Antibody Fv substitutions at a helical site on a bacterial nucleotidyltransferase

A phenylalanine, set between a leucine and a run of acidic residues, marks the helix that this antibody Fv is designed to recognize on a bacterial nucleotidyltransferase. Every structure and binding effect described here is computed rather than measured.

Target: MNLNEIKRVLREHKSRLERKYHVGTLGIFGSYVRDEQVEDSDLDILVDFTAPIGLFEFIDLEEELSGLLCTRVDLVSRSALKPYIGKRILSEVQLV

Starting design: VH: QVQLVQSGGGVVQPGRSLKLSCLASGYTFTDSIMNWVKQRPGRGLEWIGRINVKTGFIHYNQDFKDRFTISRDKSKNTLYLQMNSLRPEDTAVYYCARLLHEGLGDWGQGTLVTVSS VL: DIQMTQSPSTLSASVGDRVTITCKASENLQFGPSWYQQKPGKAPKLLIYGTSNLHTGVPSRFSGSGSGTDFTLTISSLQPDDFATYYCGQAGSRPMTFGQGTKVEVK

This is the structural model for those sequences.
């Protein structure tokens, strides 16, 4: 599944994810955005939430995204970004 | 009452395999995320990986991914750790544990695995 | 990987002492850490989850605090049952990681 197909699937499901998991924004970053992904690369997804969620819900969201996109998703909360690494991620992220 | 009862350990030669078991009771096994944790003698805790029992999704610590396999049998309420190509540094107590909130709330009693010639 | 660094490695204390153990994460945690107690020959036991929430059955003399990368476990008045090794751990980022442990021993 290429980057454009990934974006399409995410847009299709975004309203449901917003309701179920309090998702605010979704973005793709990392190797998939740089077209450097290899066969067993994780798909890096940046997420922001409109209300707090627990660890079980965060794990459920990550697994659901992995199922929808047919690849292992590495879900990263925007609130956990470091100052320098976060700036680089935010400069390359492609919002859905 | 939640119980995690472990079995399957022992003394083995390097290069051999073992399969550890963790029998769960006192809760709905399929509603859990189960973990394996390694503790070498006199050392700290090292996470091996976890499995969502309902879905079968597994995440591994990369240090173990090549030689260790997590699985479960939902009908037997049992979690497994298959350990292959065992090395002396795999000598440890191995724990199964259930994720509760942001931590591991229920633990098995531990299974000693000794790898020596 | 997120490294969890505990201090001190060993702590000598007497019954009745206030004991403080710190845990520093190498990165901000997505979810607050947990604290565990372990006695020789036994499995770890969950004390605190999500930084400050007391697990069921854990005495109220145990408390947790902190934010960002700096976290603390406090035992307000040490009891004989509290001599043990303590670990912090984080589960929010893969791999799950633990501190190296703090042994609380009789002074």
């Amino acid at each position: 599944m290429n980057l454009n197909e990934i974006k399409r699937v995410l847009r299709e499901h975004k309203s449901r994810l917003e309701r179920k998991y309090h998702v605010g924004t979704l973005g793709i970053f990392g190797s998939y955005v740089r077209d450097e992904q290899v066969e067993d690369s994780d798909l890096d997804i940046l997420v922001d939430f409109t209300a707090p969620i627990g660890l079980f819900e965060f794990i459920d969201l990550e697994e659901e995204l992995s199922g929808l996109l047919c690849t292992r998703v590495d879900l990263v909360s925007r609130s956990a970004l470091k100052p320098y690494i976060g700036k680089r991620i935010l400069s390359e992220v492609q919002l859905v | 009452q939640v119980q995690l009862v472990q079995s399957g350990g022992g003394v083995v030669q390097p290069g051999r395999s073992l399969k550890l078991s963790c029998l769960a009771s006192g809760y709905t096994f399929t509603d859990s995320i189960m973990n394996w944790v390694k503790q070498r003698p006199g050392r700290g805790l090292e996470w091996i990986g976890r499995i969502n029992v309902k879905t079968g999704f597994i995440h591994y610590n990369q240090d173990f991914k090549d030689r260790f396999t997590i699985s479960r049998d939902k009908s037997k309420n049992t979690l497994y750790l298959q350990m292959n190509s065992l090395r002396p540094e795999d000598t440890a107590v191995y724990y199964c544990a259930r994720l509760l909130h942001e931590g591991l709330g229920d633990w098995g009693q531990g299974t000693l695995v000794t790898v020596s010639s | 990987d997120i490294q969890m660094t505990q201090s001190p490695s060993t702590l000598s204390a007497s019954v009745g002492d206030r004991v403080t153990i710190t845990c520093k994460a190498s990165e901000n945690l997505q979810f607050g850490p947990s604290w565990y107690q372990q006695k020789p020959g036994k499995a770890p036991k969950l004390l605190i989850y999500g930084t400050s929430n007391l697990h069921t059955g854990v005495p109220s003399r145990f408390s947790g605090s902190g934010s960002g990368t700096d976290f603390t476990l406090t035992i307000s008045s040490l009891q004989p049952d509290d001599f043990a090794t303590y670990y912090c751990g984080q589960a929010g980022s893969r791999p799950m990681t633990f501190g190296q442990g703090t042994k609380v021993e009789v002074k």

Numbering is sequential along each chain. At the start, heavy-chain L99 and light-chain F31 cover the hydrophobic patch formed by target L55, F56 and F58. Heavy-chain CDR-H2 faces target I59 and E63, and light-chain R94 pairs with target E62. Each variant is built on and compared with the working design, the best so far.

(1) Heavy-chain I33->S, N52->K and L99->M, placed in the working design, shift predicted binding very unfavorably. The original residues touch target I59, E63 and the L55/F56 pair, respectively. The variant has no reliable placement, so its contacts cannot be assessed, and the starting design stays.

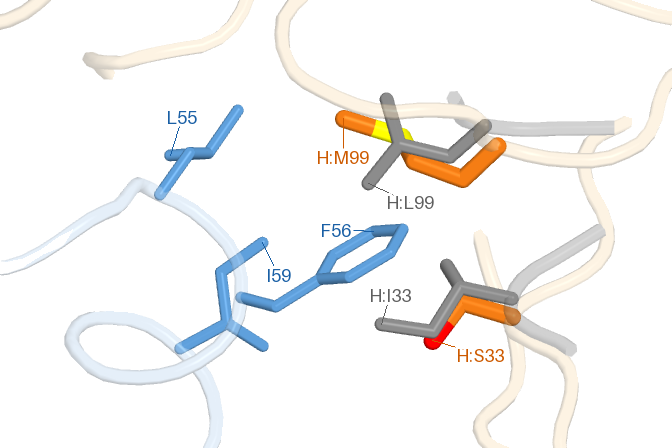
Heavy-chain L99->M and I33->S near target L55, F56 and I59, with old side chains gray, new ones orange and target residues blue. These views use one predicted model apiece and draw its polar contacts as dashes; the text follows the consensus of the predictions, so the two can differ.

(2) With heavy-chain L99->D and light-chain Q30->W and F31->Y, predicted affinity falls sharply. Light-chain Q30 originally hydrogen-bonds to the backbone of target S77, and the other replaced residues cover the hydrophobic patch. No dependable binding geometry emerges. Burying aspartate beside target L55 and F56 could be costly, though that substitution is not tested alone.

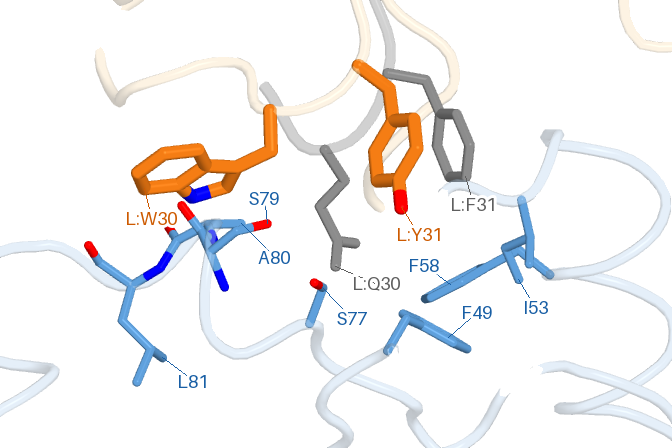
Light-chain F31->Y and Q30->W, overlaid on the earlier pose, near target F58, S77 and A80.

(3) For the heavy-chain R50->M, N52->H and H101->L variant, computed affinity declines steeply. Methionine keeps the contact with target I59, histidine moves the hydrogen bond from target E63 to D60, and heavy-chain position 101 stays peripheral. These modest differences do not explain so large a loss.

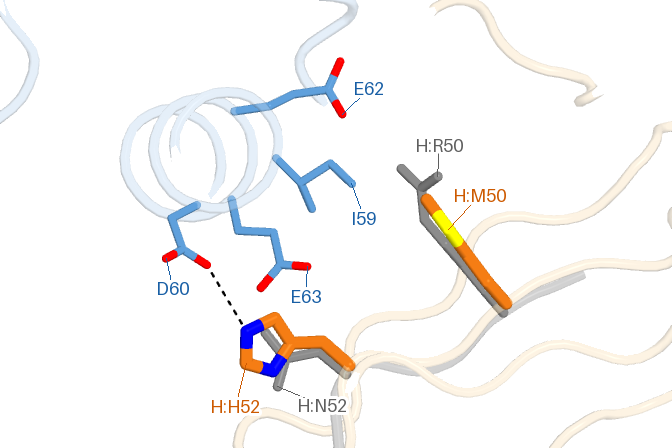
Heavy-chain N52->H and R50->M near target I59, D60 and E63.

(4) Modelling indicates that heavy-chain N52->Q with light-chain A91->P and R94->L weakens the interface. The longer glutamine hydrogen-bonds to both target D60 and E63, and proline settles against target L55. Leucine, however, gives up the salt bridge to target E62, a loss that may outweigh these and other new contacts.

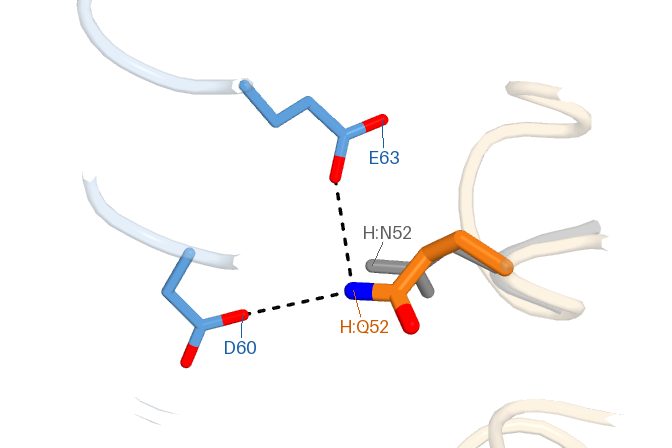
Heavy-chain N52->Q near target D60 and E63.

(5) Heavy-chain F57->Y and H101->L with light-chain R94->H move predicted binding far in the unfavorable direction. Tyrosine lies against target E63 and S66 as phenylalanine does, and leucine remains marginal. Histidine offers target E62 a hydrogen bond in place of a salt bridge. Heavy-chain R50 takes over that charge pairing, so the size of the decline is unexplained.

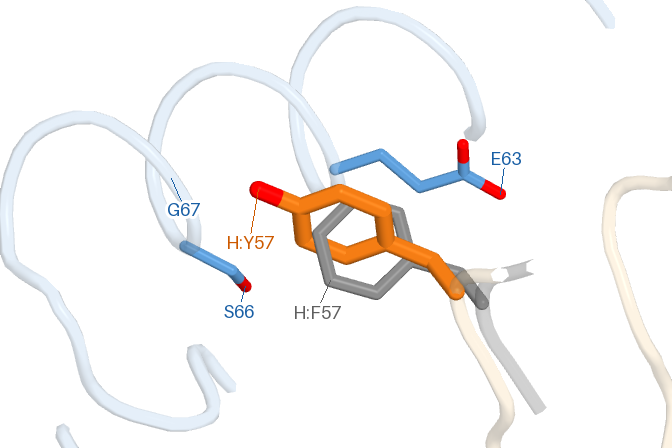
Heavy-chain F57->Y near target E63 and S66.

(6) When heavy-chain T55->S and L99->S and light-chain F31->I enter the binder, expected affinity drops greatly. Threonine originally hydrogen-bonds to target E63, while the other replacements shrink the side chains covering target L55. Poorer coverage may be why the Fv finds no clear orientation.

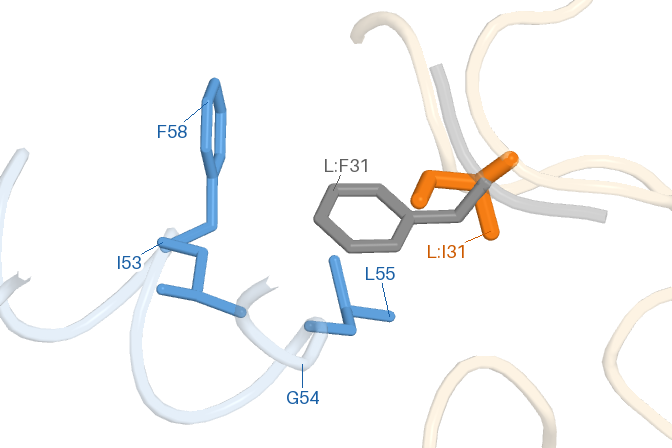
Light-chain F31->I, overlaid on the earlier pose, near target G54, L55 and F58.

(7) For the variant with heavy-chain L99->T and light-chain G92->H, predicted affinity is much lower, and the placement is uncertain. Threonine may be too short to cover target L55 and F56. Histidine might also crowd the spot where glycine grazes target L55 and F58.

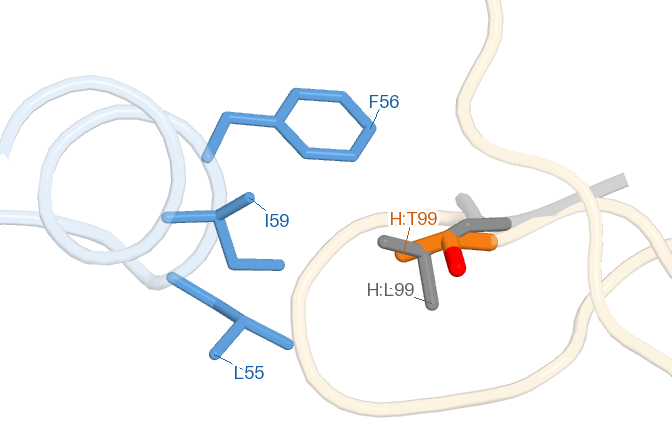
Heavy-chain L99->T near target L55, F56 and I59.

(8) In the model, heavy-chain E102->M with light-chain E27->T and F31->L greatly weakens the interface, leaving no trustworthy arrangement. The glutamates originally only brush target L55 and K82, respectively, whereas the phenylalanine rests on target G54, L55 and F58. Loss of its flat ring is the likeliest cause.

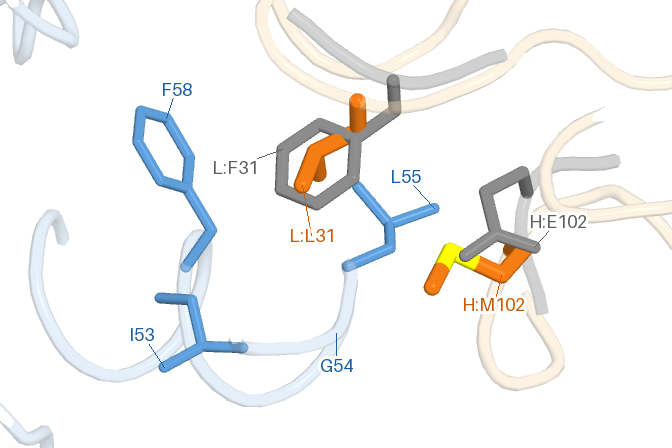
Light-chain F31->L and heavy-chain E102->M near target G54, L55 and F58.

(9) Heavy-chain N52->T and F57->W with light-chain F31->E shift computed binding very unfavorably. The heavy-chain substitutions alter residues that meet target E63, and glutamate brings a charge to the position facing target L55 and F58. That mismatch is a plausible cause, but the geometry is too uncertain to confirm it.

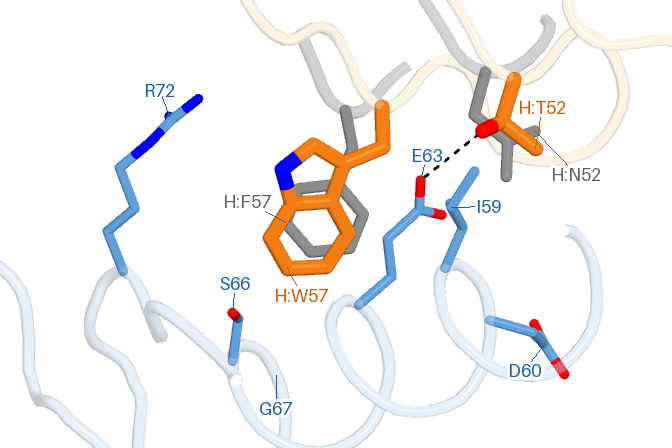
Heavy-chain F57->W and N52->T near target D60, E63 and S66.

(10) With heavy-chain F57->H and E102->G, predicted affinity falls. Phenylalanine lies across target E63 and S66, but the smaller histidine only skims E63, and heavy-chain position 102 remains marginal. New light-chain contacts with target V73 and V76 apparently do not make up for the reduced cover of the helix.

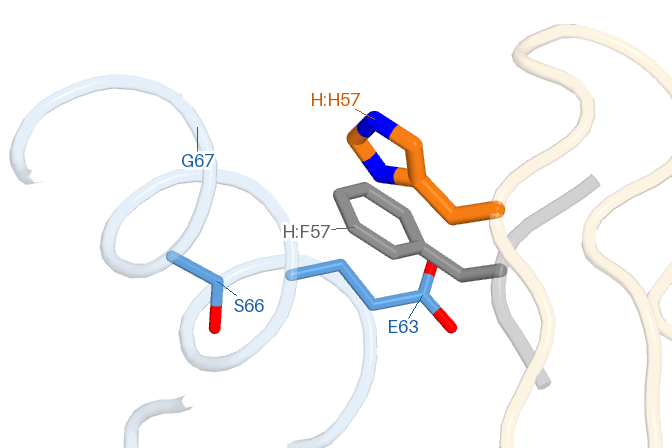
Heavy-chain F57->H near target E63 and S66.

(11) For the light-chain N28->M, Q30->I and F31->L variant, modelled affinity declines sharply, with no credible placement. Asparagine originally only skirts target A80 and L81. Isoleucine cannot make glutamine's side-chain hydrogen bond to target S77, and leucine again removes the ring beside target F58. Added hydrophobicity in CDR-L1 does not seem sufficient in itself.

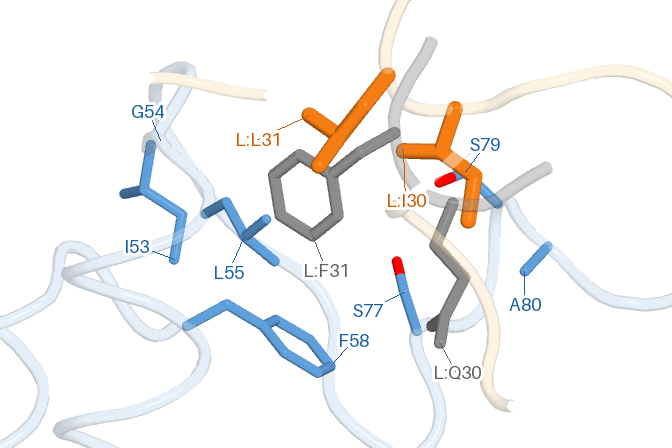
Light-chain Q30->I and F31->L near target L55, F58, S77 and A80.

(12) The model finds that heavy-chain I58->L and L99->R with light-chain F31->I severely weaken the interface, and the Fv's position is unresolved. Heavy-chain residue 58 bonds to target R72 through its backbone, which leucine could also do. A charge facing target L55 and F56, together with the missing ring, is more suspect. The starting design remains the working design.

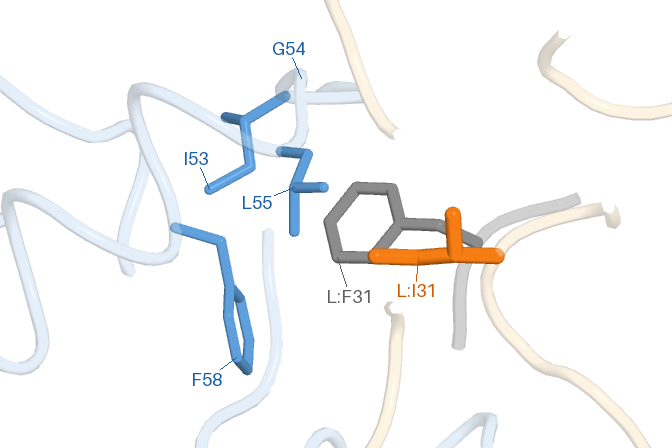
Light-chain F31->I, overlaid on the earlier pose, near target L55 and F58.

(13) Heavy-chain N52->K and F57->Y, placed in the working design, shift predicted binding favorably. Lysine replaces a neutral hydrogen bond to target E63 with salt bridges to D60 and E63. Tyrosine lies along target I59, E62 and E63 and hydrogen-bonds to E62. A cation and a hydroxyl-bearing ring appear well matched to this acidic face, although each has also featured in a much poorer variant with other partners. Both are carried forward.

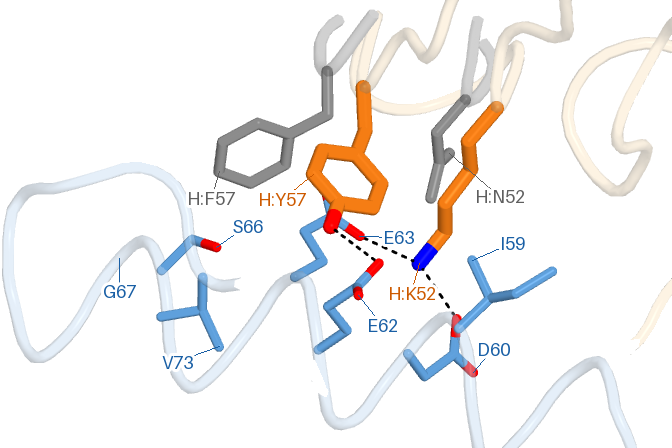
Heavy-chain F57->Y and N52->K near target I59, D60, E62 and E63.

(14) When heavy-chain Y57->F and I58->V and light-chain R94->Y are introduced, expected affinity falls. Phenylalanine loses the hydrogen bond to target E62 and the contact with I59, while valine keeps the backbone bond to target R72. The new tyrosine hydrogen-bonds to target E62 but forfeits arginine's salt bridges, which by now extend to D74. Weaker pairing with these acids probably contributes, and the variant is set aside.

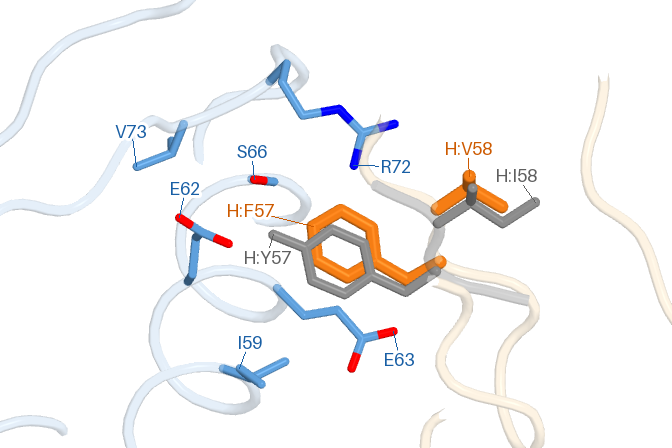
Heavy-chain Y57->F and I58->V near target I59, E62 and R72.

(15) For the heavy-chain R50->Y, K52->R and H59->N variant, predicted affinity declines. Tyrosine still touches target I59, and arginine keeps the salt bridges to target D60 and E63 while reaching F56. Asparagine bonds to target R72, whereas histidine bonds to E62. Heavy-chain Y57 also trades target I59 and E62 for S66, so a looser hold on E62 may explain the result. The working design is unchanged.

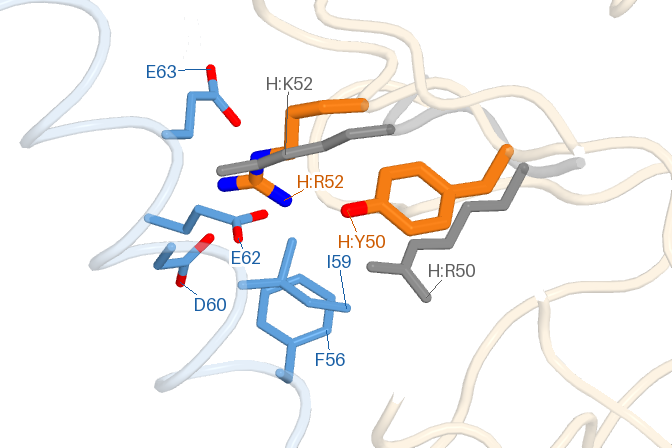
Heavy-chain K52->R and R50->Y near target F56, I59, D60 and E63.

(16) According to the model, heavy-chain L99->H and H101->Y with light-chain Q30->M strengthen the interface. Histidine preserves the contacts with target L55 and F56, and tyrosine stays at their edge. Methionine gives up a hydrogen bond to target S77 but still touches it and reaches F49 and F58. This flexible nonpolar chain suits the aromatic surface and may supply the gain, though it is not isolated. All three join the working design.

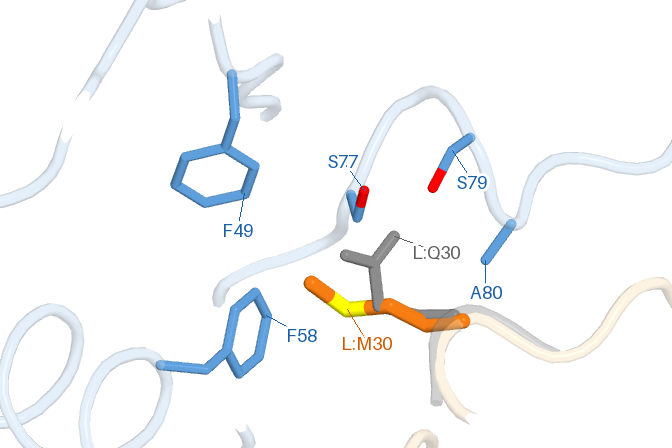
Light-chain Q30->M near target F49, F58 and S77.

(17) Heavy-chain K52->R and H99->L with light-chain H55->Q shift computed binding very unfavorably. Arginine retains the salt bridges to target D60 and E63, leucine still meets target L55 and F56, and light-chain position 55 has no persistent contact. Nearby, heavy-chain T55 loses target E63 and heavy-chain Y57 loses target I59. The bulkier arginine may disturb its neighbors, as it may in variant 15, and none of these substitutions is kept.

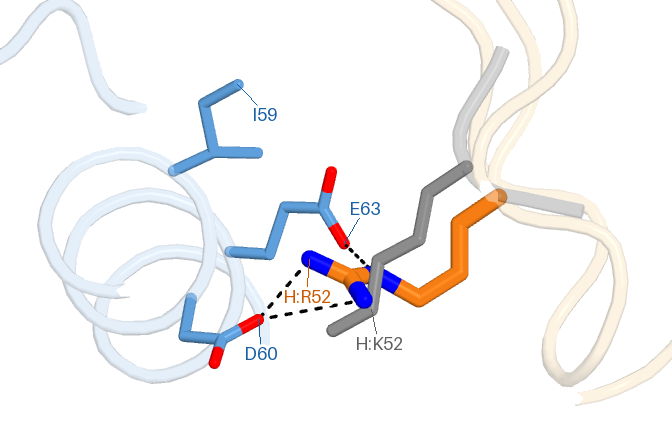
Heavy-chain K52->R near target I59, D60 and E63.

(18) With heavy-chain I58->L and light-chain E27->W and L29->F, predicted affinity rises. Tryptophan extends glutamate's contact with target K82 to P83, plausibly because a broad ring fits against proline. Phenylalanine newly grazes target A80, and leucine restores the backbone bond to target R72, which has faded in the working design. Heavy-chain H59 gains contact with target I59 as heavy-chain I33 loses it. All three substitutions are kept.

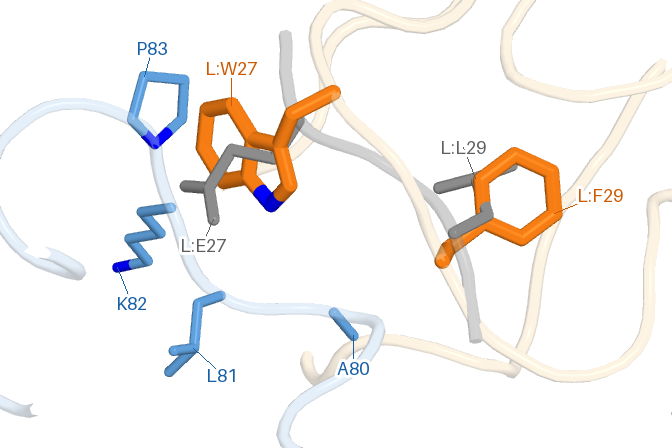
Light-chain E27->W and L29->F near target A80, K82 and P83.

Variant 18 is the best design overall, with a confidently modelled interface and far better predicted binding than the start. It carries heavy-chain N52->K, F57->Y, I58->L, L99->H and H101->Y, and light-chain E27->W, L29->F and Q30->M.

Final design: VH: QVQLVQSGGGVVQPGRSLKLSCLASGYTFTDSIMNWVKQRPGRGLEWIGRIKVKTGYLHYNQDFKDRFTISRDKSKNTLYLQMNSLRPEDTAVYYCARHLYEGLGDWGQGTLVTVSS VL: DIQMTQSPSTLSASVGDRVTITCKASWNFMFGPSWYQQKPGKAPKLLIYGTSNLHTGVPSRFSGSGSGTDFTLTISSLQPDDFATYYCGQAGSRPMTFGQGTKVEVK

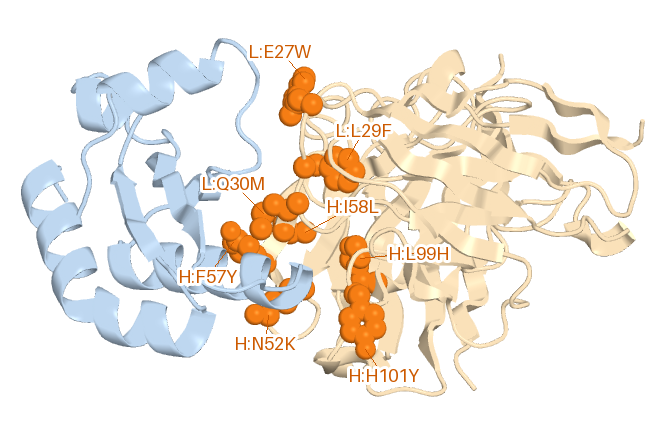
The final complex, with the target pale blue, the binder pale orange and side chains that differ from the start as orange spheres.

The predictions favor a binder that covers the target's hydrophobic patch and complements the adjacent acids, though the combined substitutions leave individual contributions uncertain. On the patch, they favor phenylalanine at light-chain 31 against target G54, L55 and F58, and histidine or leucine at heavy-chain 99 against target L55 and F56. Methionine at light-chain 30 extends the cover to target F49, and tryptophan at light-chain 27 reaches target K82 and P83.

On the acidic face, they favor lysine at heavy-chain 52 for target D60 and E63, and arginine at light-chain 94 for target E62 and D74. Heavy-chain T55, Y57 and H59 add hydrogen bonds to target E62 or E63, heavy-chain R50 touches target I59, and the backbone of heavy-chain L58 holds target R72.

The predictions argue against replacing light-chain F31, even with tyrosine, and against small or charged residues or methionine at heavy-chain 99. They also disfavor variants that remove the charge at light-chain 94 or exchange the lysine at heavy-chain 52 for arginine.